# Reading a minibinder interface on a bacterial Aha1-like protein

The binder covers a helix, several acidic loops and nearby strand residues on its target, a bacterial Activator of Hsp90 ATPase homologue 1/2-like C-terminal domain-containing protein. It is an 85-residue minibinder with three helices, the second supplying most of the contacts.

Target sequence: MGRTDRASRVIAAPPATVYSALLDRESLEVWLPPDGMRGRVEQWDPRPGGGFRMVLTYLDPADSPGKTSDATDVVDVGFAALVPPERVVQRAVFEAEDPSYAGTMTMTWHLTATGEGTEVTVTATDVPPGIEQAVHEAGIASSLANLASYLEAAD

Starting binder: GREDLSPEIRRIFDNILDLIEGVERIVEENKESGDYAEANKKLLRAAHLLQRRGRDIGRQSPEAKAELLERLRRALERLQEADRR

Folding the sequences together gives this model.
């Protein structure tokens, strides 16, 4: 019954390398934030039952949905499962006043070895209704491409 | 459409559209090099802004929001086809 948002990409790096980039605080601050935002990872606890908080600051406050001086988007992420090097399951809660963003979204990263590297498939379920599927899938696809660029540009 | 948007919301609409047009331009110009890193960054920003501001746009003009959604979808398809190699 529920909606599944999905994107995938083959990344030219071994599964363990991709997995490490998902579980490295400094790496997440580089490749995960959208362009035009600065990301800071807080409360880093990379174990099952742990998690982190991502604080994304708009470089141009006029882009922020609110009229607050903070100009930030905050997502609390819990690690529901960590299965190296093949799977990371996250539970994300958006800190937003708009109730259409309420709830806990499950985001699963599946890493499958291929002859060309790793096929990374991301699925999201229990997506807040305020997030349109087409927009979310474009965002996931773009995040995967940023991760690929991050890993492949390291030569 | 765009002409129905307040100045504040029109600025956001224009920013998202400029990002999408930038993606389309880079895909066309960089076919030989295959370097789409900047296009992917622009697409992510456009998607994020539309995710966060699309409701504001849609309240003033459902047509303007629909335009951005369609343009984003098409830009993503073009980028993915180009980047598949």
């Amino acid at each position: 019954m529920g909606r599944t948002d999905r994107a995938s990409r083959v990344i030219a790096a071994p599964p363990a390398t991709v997995y490490s980039a998902l579980l490295d605080r400094e790496s997440l601050e580089v490749w995960l934030p959208p362009d035009g935002m600065r990301g800071r990872v807080e409360q880093w606890d990379p174990r099952p039952g742990g998690g982190f908080r991502m604080v994304l600051t708009y470089l141009d406050p006029a882009d922020s949905p609110g009229k607050t001086s903070d100009a930030t988007d905050v997502v609390d992420v819990g690690f529901a499962a960590l299965v190296p090097p093949e799977r990371v399951v996250q539970r994300a809660v958006f800190e937003a006043e708009d109730p259409s963003y309420a709830g806990t979204m499950t985001m699963t990263w599946h890493l499958t070895a291929t002859g060309e590297g790793t096929e990374v498939t991301v699925t999201a379920t229990d997506v807040p209704p305020g997030i349109e599927q087409a927009v979310h899938e474009a965002g996931i696809a773009s995040s995967l491409a940023n991760l690929a660029s991050y890993l492949e540009a390291a030569d | 459409g765009r002409e129905d948007l307040s100045p504040e919301i029109r600025r956001i609409f224009d920013n998202i559209l400029d990002l999408i047009e930038g993606v389309e331009r880079i895909v066309e110009e960089n076919k030989e090099s295959g370097d789409y890193a900047e296009a992917n960054k622009k697409l992510l920003r456009a998607a994020h802004l539309l995710q966060r501001r699309g409701r504001d746009i849609g309240r003033q003009s459902p047509e303007a929001k629909a335009e951005l959604l369609e343009r984003l979808r098409r830009a993503l398809e073009r980028l993915q086809e180009a980047d598949r190699r």

All structures and outcomes here come from computation, and no affinity has been measured. Each design modifies the running best, initially the starting binder. Target residues are marked as such, and all others belong to the binder.

## Design 1

Problem: Ala37 grazes target Ser149, while Arg53 hydrogen-bonds to the target backbone from Ala62 to Ser64. What does A37R+R53H do?

Solution: Predicted affinity increases sharply, making this the running best. Arg37 packs against target Ser149, and His53 keeps contact with target Asp63 and Pro65. Histidine may suit this loop better, but either substitution could be responsible.

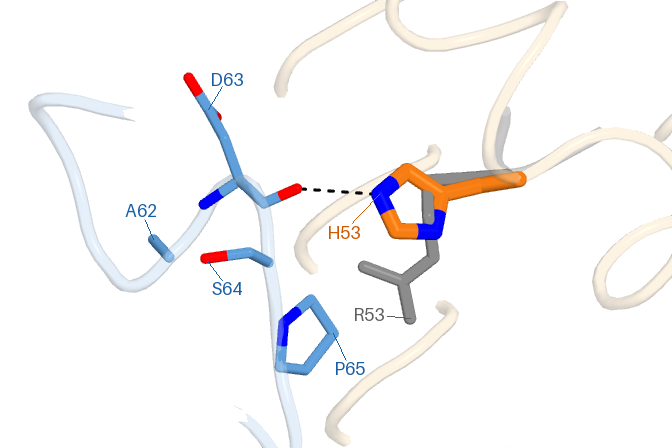
R53H beside target Ala62 to Pro65, with the old side chain gray, the new one orange and target residues blue. Each close-up shows one of several predicted models, with close polar atoms joined by dashes; the discussion ignores those that don't recur across predictions.

## Design 2

Problem: His48 hydrogen-bonds to target Tyr58 and Asp73, and His53 to the backbone of target Asp63. How does H48R+H53R fare?

Solution: The predicted loss is large, and the binder shifts. Arg48 bonds to the backbone of target Asp35 instead, while Arg53 finds no stable partner. Arginine may be too long to reproduce the histidines' bonds.

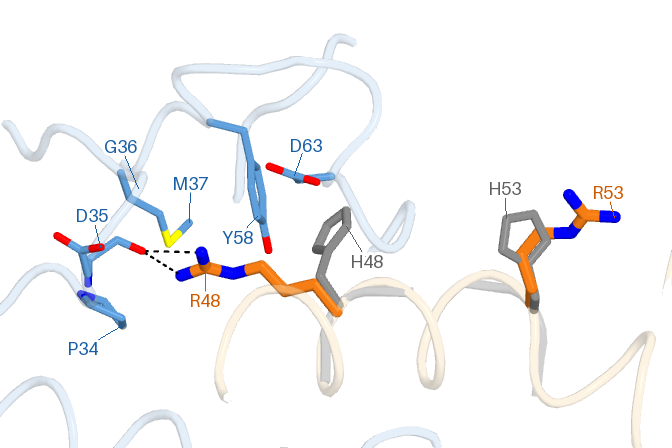
H48R+H53R near target Asp35, Met37, Tyr58 and Asp63, with the old binder overlaid on the new pose.

## Design 3

Problem: Leu44 rests against target Pro34, Gly139 and Ser142, while Arg52 engages target Tyr58 and Asp73. What follows from L44R+R52K?

Solution: Predicted affinity decreases steeply. Arg44 reaches the target backbone from Trp31 to Pro33. Lys52 keeps the salt bridge to target Asp73 but lacks the hydrogen bond to target Tyr58. Burying a charge in leucine's place may cost more than new bonds repay.

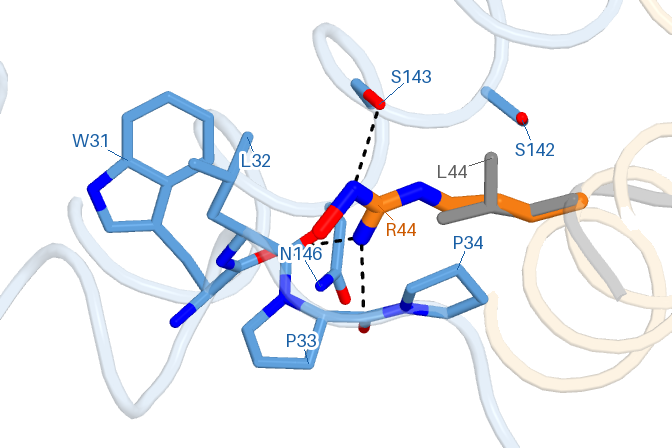
L44R among target Trp31 to Pro34, Ser142 and Ser143.

## Design 4

Problem: Glu8 touches target Pro65, and Leu44 lies between target Pro34 and Ser142. What happens with E8R+L44T?

Solution: A large predicted loss results. Arg8 has no lasting contact, while Thr44 hydrogen-bonds to target Ser142 but leaves target Gly139. Reduced nonpolar packing is a plausible contributor.

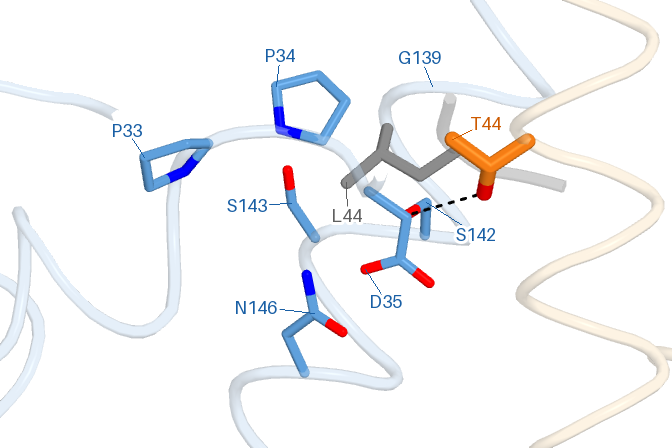
L44T with target Pro34, Asp35, Gly139 and Ser142.

## Design 5

Problem: His53 bonds to the backbone of target Asp63 and leans on target Pro65. What does H53S change?

Solution: Predicted affinity decreases. Ser53 loses the bond and only brushes the proline, suggesting that serine is too short to hold this loop.

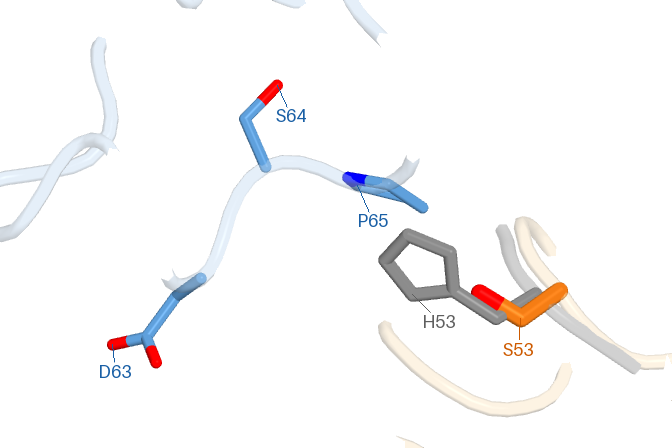
H53S beside target Asp63, Ser64 and Pro65.

## Design 6

Problem: Leu50 contacts target Val135, while Arg55 forms a salt bridge with target Asp98 and a hydrogen bond with target Ser100. How does L50V+R55Y compare?

Solution: Predicted affinity decreases greatly. Val50 still meets target Val135, and Tyr55 touches target Asp98 but makes neither polar interaction. Those missing bonds, or valine's poorer fit in helices, could contribute.

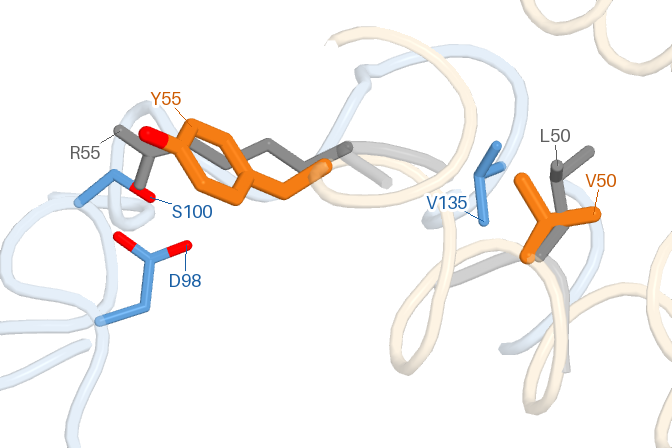
L50V+R55Y with target Asp98, Ser100 and Val135.

## Design 7

Problem: Gln51 contacts target Tyr101 and Ile131, and His53 meets target Asp63 and Pro65. What is the effect of Q51E+H53R?

Solution: The pair gives a predicted loss. Glu51 keeps glutamine's contacts and Arg53 bonds to the loop backbone, but Glu8 and Ile12 leave target Pro65. That separation, or a charge beside nonpolar target Ile131, may be the cost.

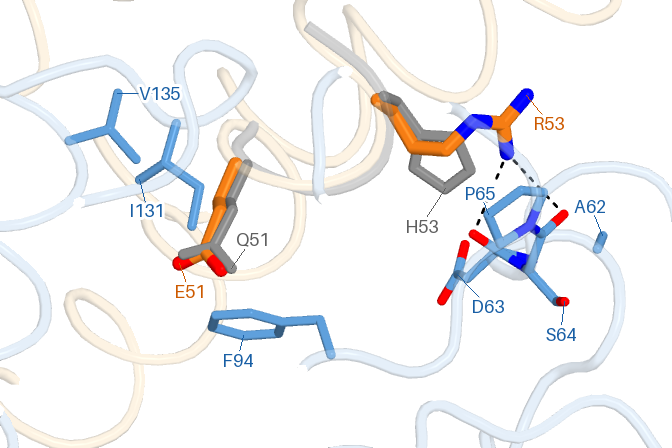
Q51E+H53R near target Asp63, Ser64, Pro65 and Ile131.

## Design 8

Problem: Glu8 lies against target Pro65, and Lys41 against target Asp35. Where does E8D+K41Y lead?

Solution: It leads to a large predicted loss. Both contacts persist, and Tyr41 also reaches target Val30 and Asn146, so the contacts do not explain the result.

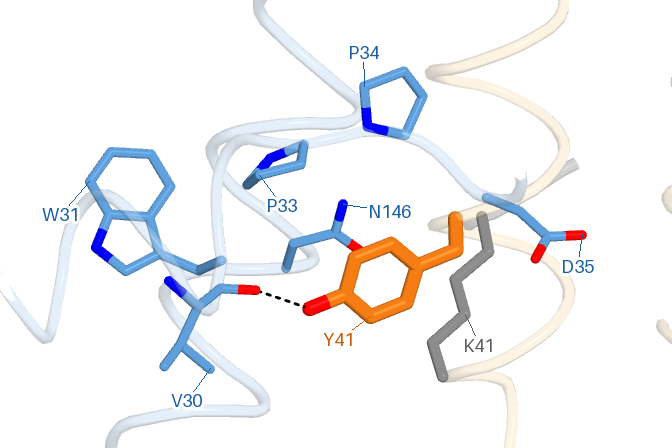
K41Y with target Val30, Asp35 and Asn146.

## Design 9

Problem: Ile12 touches target Pro65, while Leu76, on helix 3, covers target Ala138 and Ala141. What does I12F+L76M do?

Solution: Predicted affinity is essentially unchanged, and the running best stays. Phe12 meets target Asp63, and Met76 retains only target Ala138. These positions seem to allow some variation in nonpolar shape.

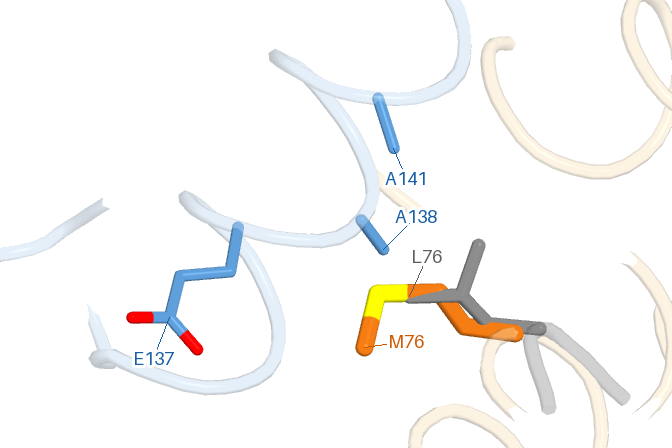
L76M beside target Glu137, Ala138 and Ala141.

## Design 10

Problem: L76N puts a polar amide where leucine meets target Ala138 and Ala141. How does the prediction respond?

Solution: Predicted affinity increases, and Asn76 is carried forward. It touches only target Ala138, but Asn40 and Leu43 gain contacts on the same target helix. Asparagine may let binder helix 2 settle closer.

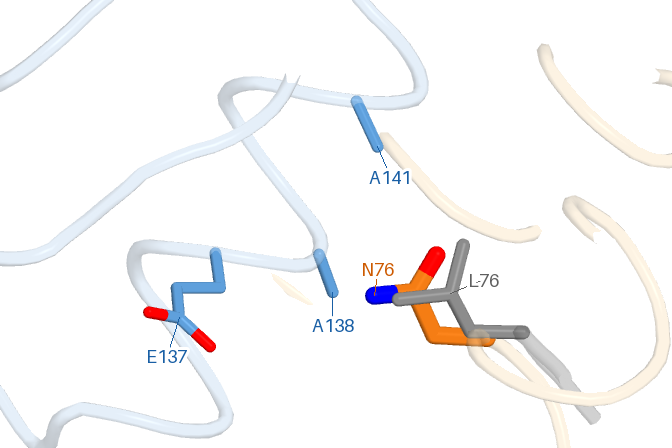
L76N beside target Glu137, Ala138 and Ala141.

## Design 11

Problem: His53 bonds to the backbone of target Asp63, and Arg55 pairs with target Asp98. What comes of H53E+R55E?

Solution: The predicted loss is large. Glu53 only skims target Lys67 and Thr68, and Glu55 sits near target Asp98. Losing the backbone bond while adding two negative charges near acidic loops probably hurts.

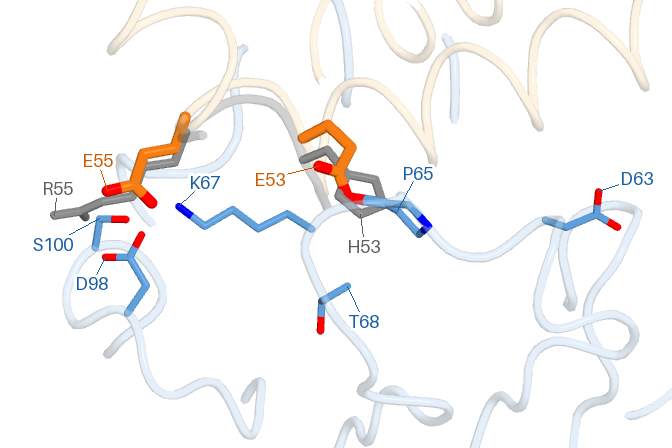
H53E+R55E with target Asp63, Lys67, Thr68 and Asp98.

## Design 12

Problem: Leu44 fits against target Pro34 and Gly139, and Leu72 against target Val135 and Ala138. How does L44I+L72F fare?

Solution: Predicted affinity decreases sharply, and the binder moves. Ile44 meets target Asp35 and Ser142, while Phe72 adds target Ala134. Both remain hydrophobic, so branching or bulk is the likely difficulty.

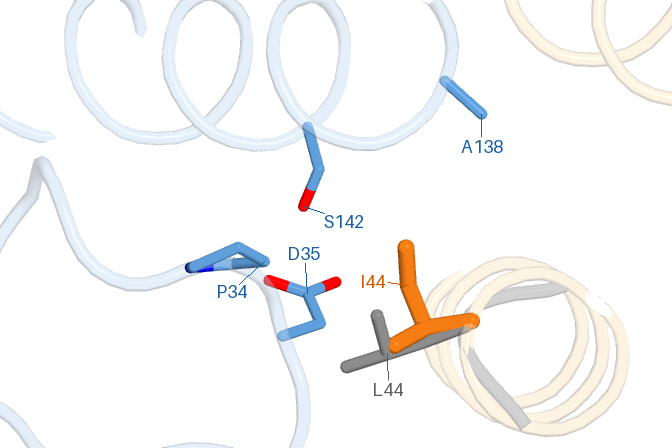
L44I near target Pro34, Asp35 and Ser142, with the old binder overlaid on the new pose.

## Design 13

Problem: Arg45 and Arg55 form salt bridges with target Asp63 and Asp98, respectively. What happens with R45H+R55E?

Solution: A predicted gain makes this the running best. His45 hydrogen-bonds to the backbone of target Asp35. Glu55 lies against target Tyr101 and Gly130, though near acidic target Glu132. These contacts may outweigh the lost bridges. R55E also appears in Design 11, so its accompanying substitution seems to matter.

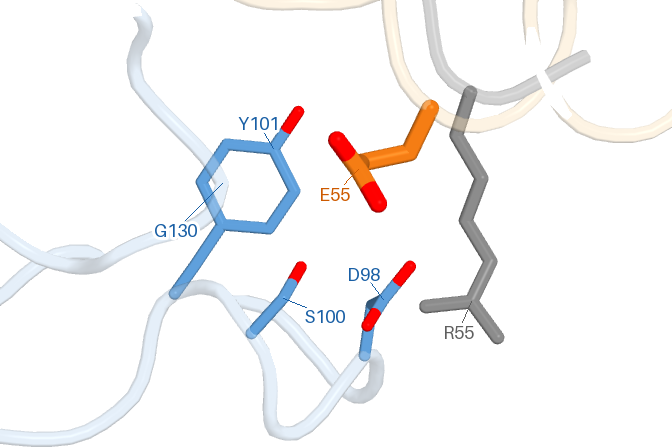
R55E among target Asp98, Ser100, Tyr101 and Gly130.

## Design 14

Problem: Lys41 and His45 both contact target Asp35. What does K41I+H45F bring?

Solution: It brings a large predicted loss. Ile41 keeps its contact, but Phe45 moves to target Gly36 and Asp63 and cannot make histidine's hydrogen bond. This acidic surface probably prefers polar or positive partners.

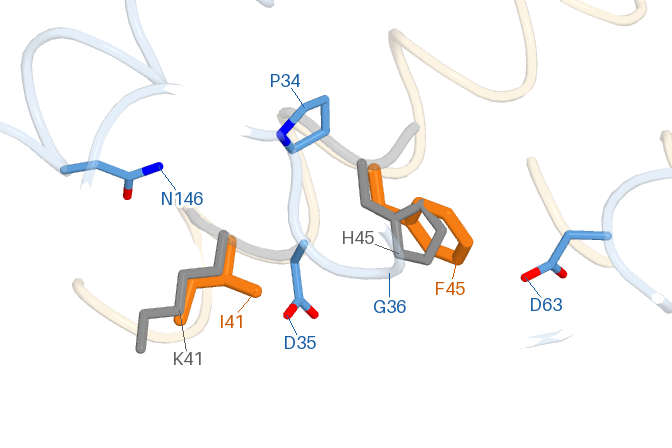
K41I+H45F near target Asp35, Gly36 and Asp63.

## Design 15

Problem: Leu44 sits against target Pro34 and Gly139, and Asp83 forms a salt bridge with target Arg9. How does L44E+D83K compare?

Solution: Predicted affinity decreases steeply. Glu44 makes hydrogen bonds but lies near target Asp35, and Lys83 faces target Arg9. Like charges may repel at either site.

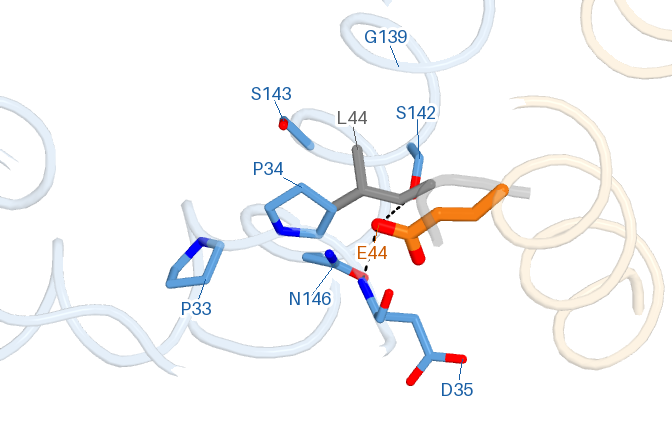
L44E with target Pro34, Asp35, Gly139 and Ser142.

## Design 16

Problem: Ile12 contacts target Asp63 and Pro65, and Asn76 touches target Ala138. What follows from I12A+N76L?

Solution: A large predicted loss follows. Ala12 scarcely reaches target Pro65. Leu76 keeps target Ala138, but the contacts that Asn40 and Leu43 gain in Design 10 disappear. Reversing L76N probably contributes, and shortening residue 12 may add to the cost.

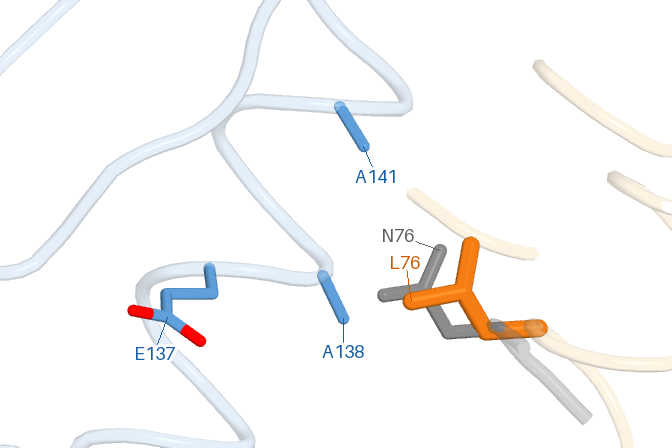
N76L beside target Glu137, Ala138 and Ala141.

## Design 17

Problem: Glu55 rests on target Tyr101 and Gly130, and Arg59 pairs with target Asp98. What does E55L+R59K change?

Solution: Predicted affinity holds about level, so neither substitution is kept. Leu55 touches target Asp98 and Tyr101, and Lys59 preserves the salt bridge. Position 55 apparently does not require a negative charge.

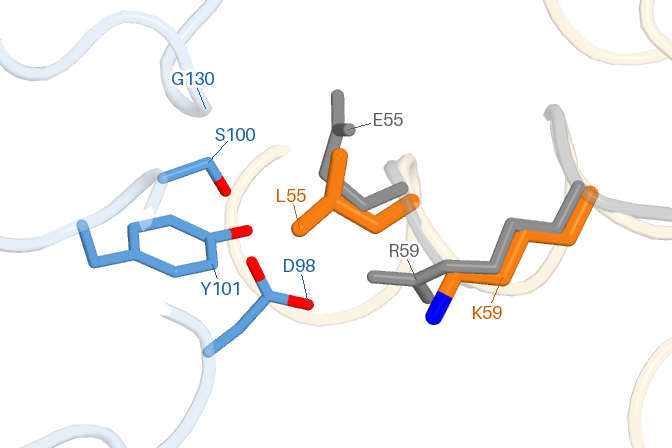
E55L+R59K with target Asp98, Tyr101 and Gly130.

## What this target wants

Design 13 is the overall best, combining A37R+R45H+R53H+R55E+L76N for a large predicted gain over the start, with a confidently modelled interface.

Final binder: GREDLSPEIRRIFDNILDLIEGVERIVEENKESGDYREANKKLLHAAHLLQRHGEDIGRQSPEAKAELLERLRRANERLQEADRR

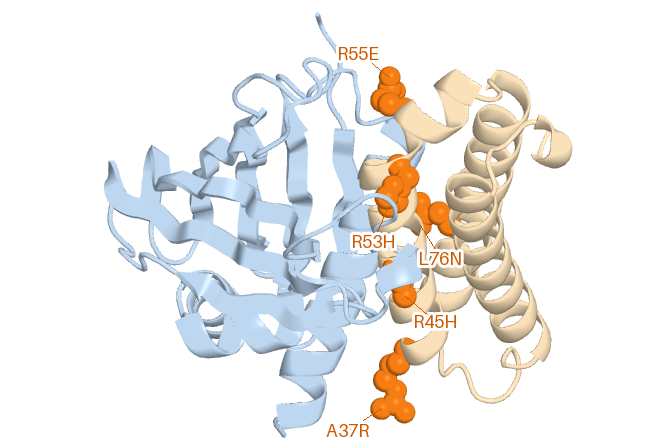
The final complex, with the target pale blue, the binder pale orange and side chains that differ from the start as orange spheres.

The predictions favor an interface carried by helix 2, with leucine at 44 against target Pro34 and Gly139. Histidines at 45, 48 and 53 supply hydrogen bonds at target Asp35, Asp73 and Asp63, respectively. Around them, the favored design keeps Lys41, neutral Gln51 and a bulky nonpolar residue at 12, along with salt bridges from Arg52, Arg59 and Asp83. Single substitutions support histidine over serine at 53 and asparagine over leucine at 76, while the other preferences are inferred from pairs.

The predictions disfavor designs with charged or beta-branched residues at 44, nonpolar residues at both 41 and 45, or acids at both 53 and 55. Position 55 appears adaptable in the company of His45. Overall, side chains that fit the surface seem to matter more than added hydrogen bonds.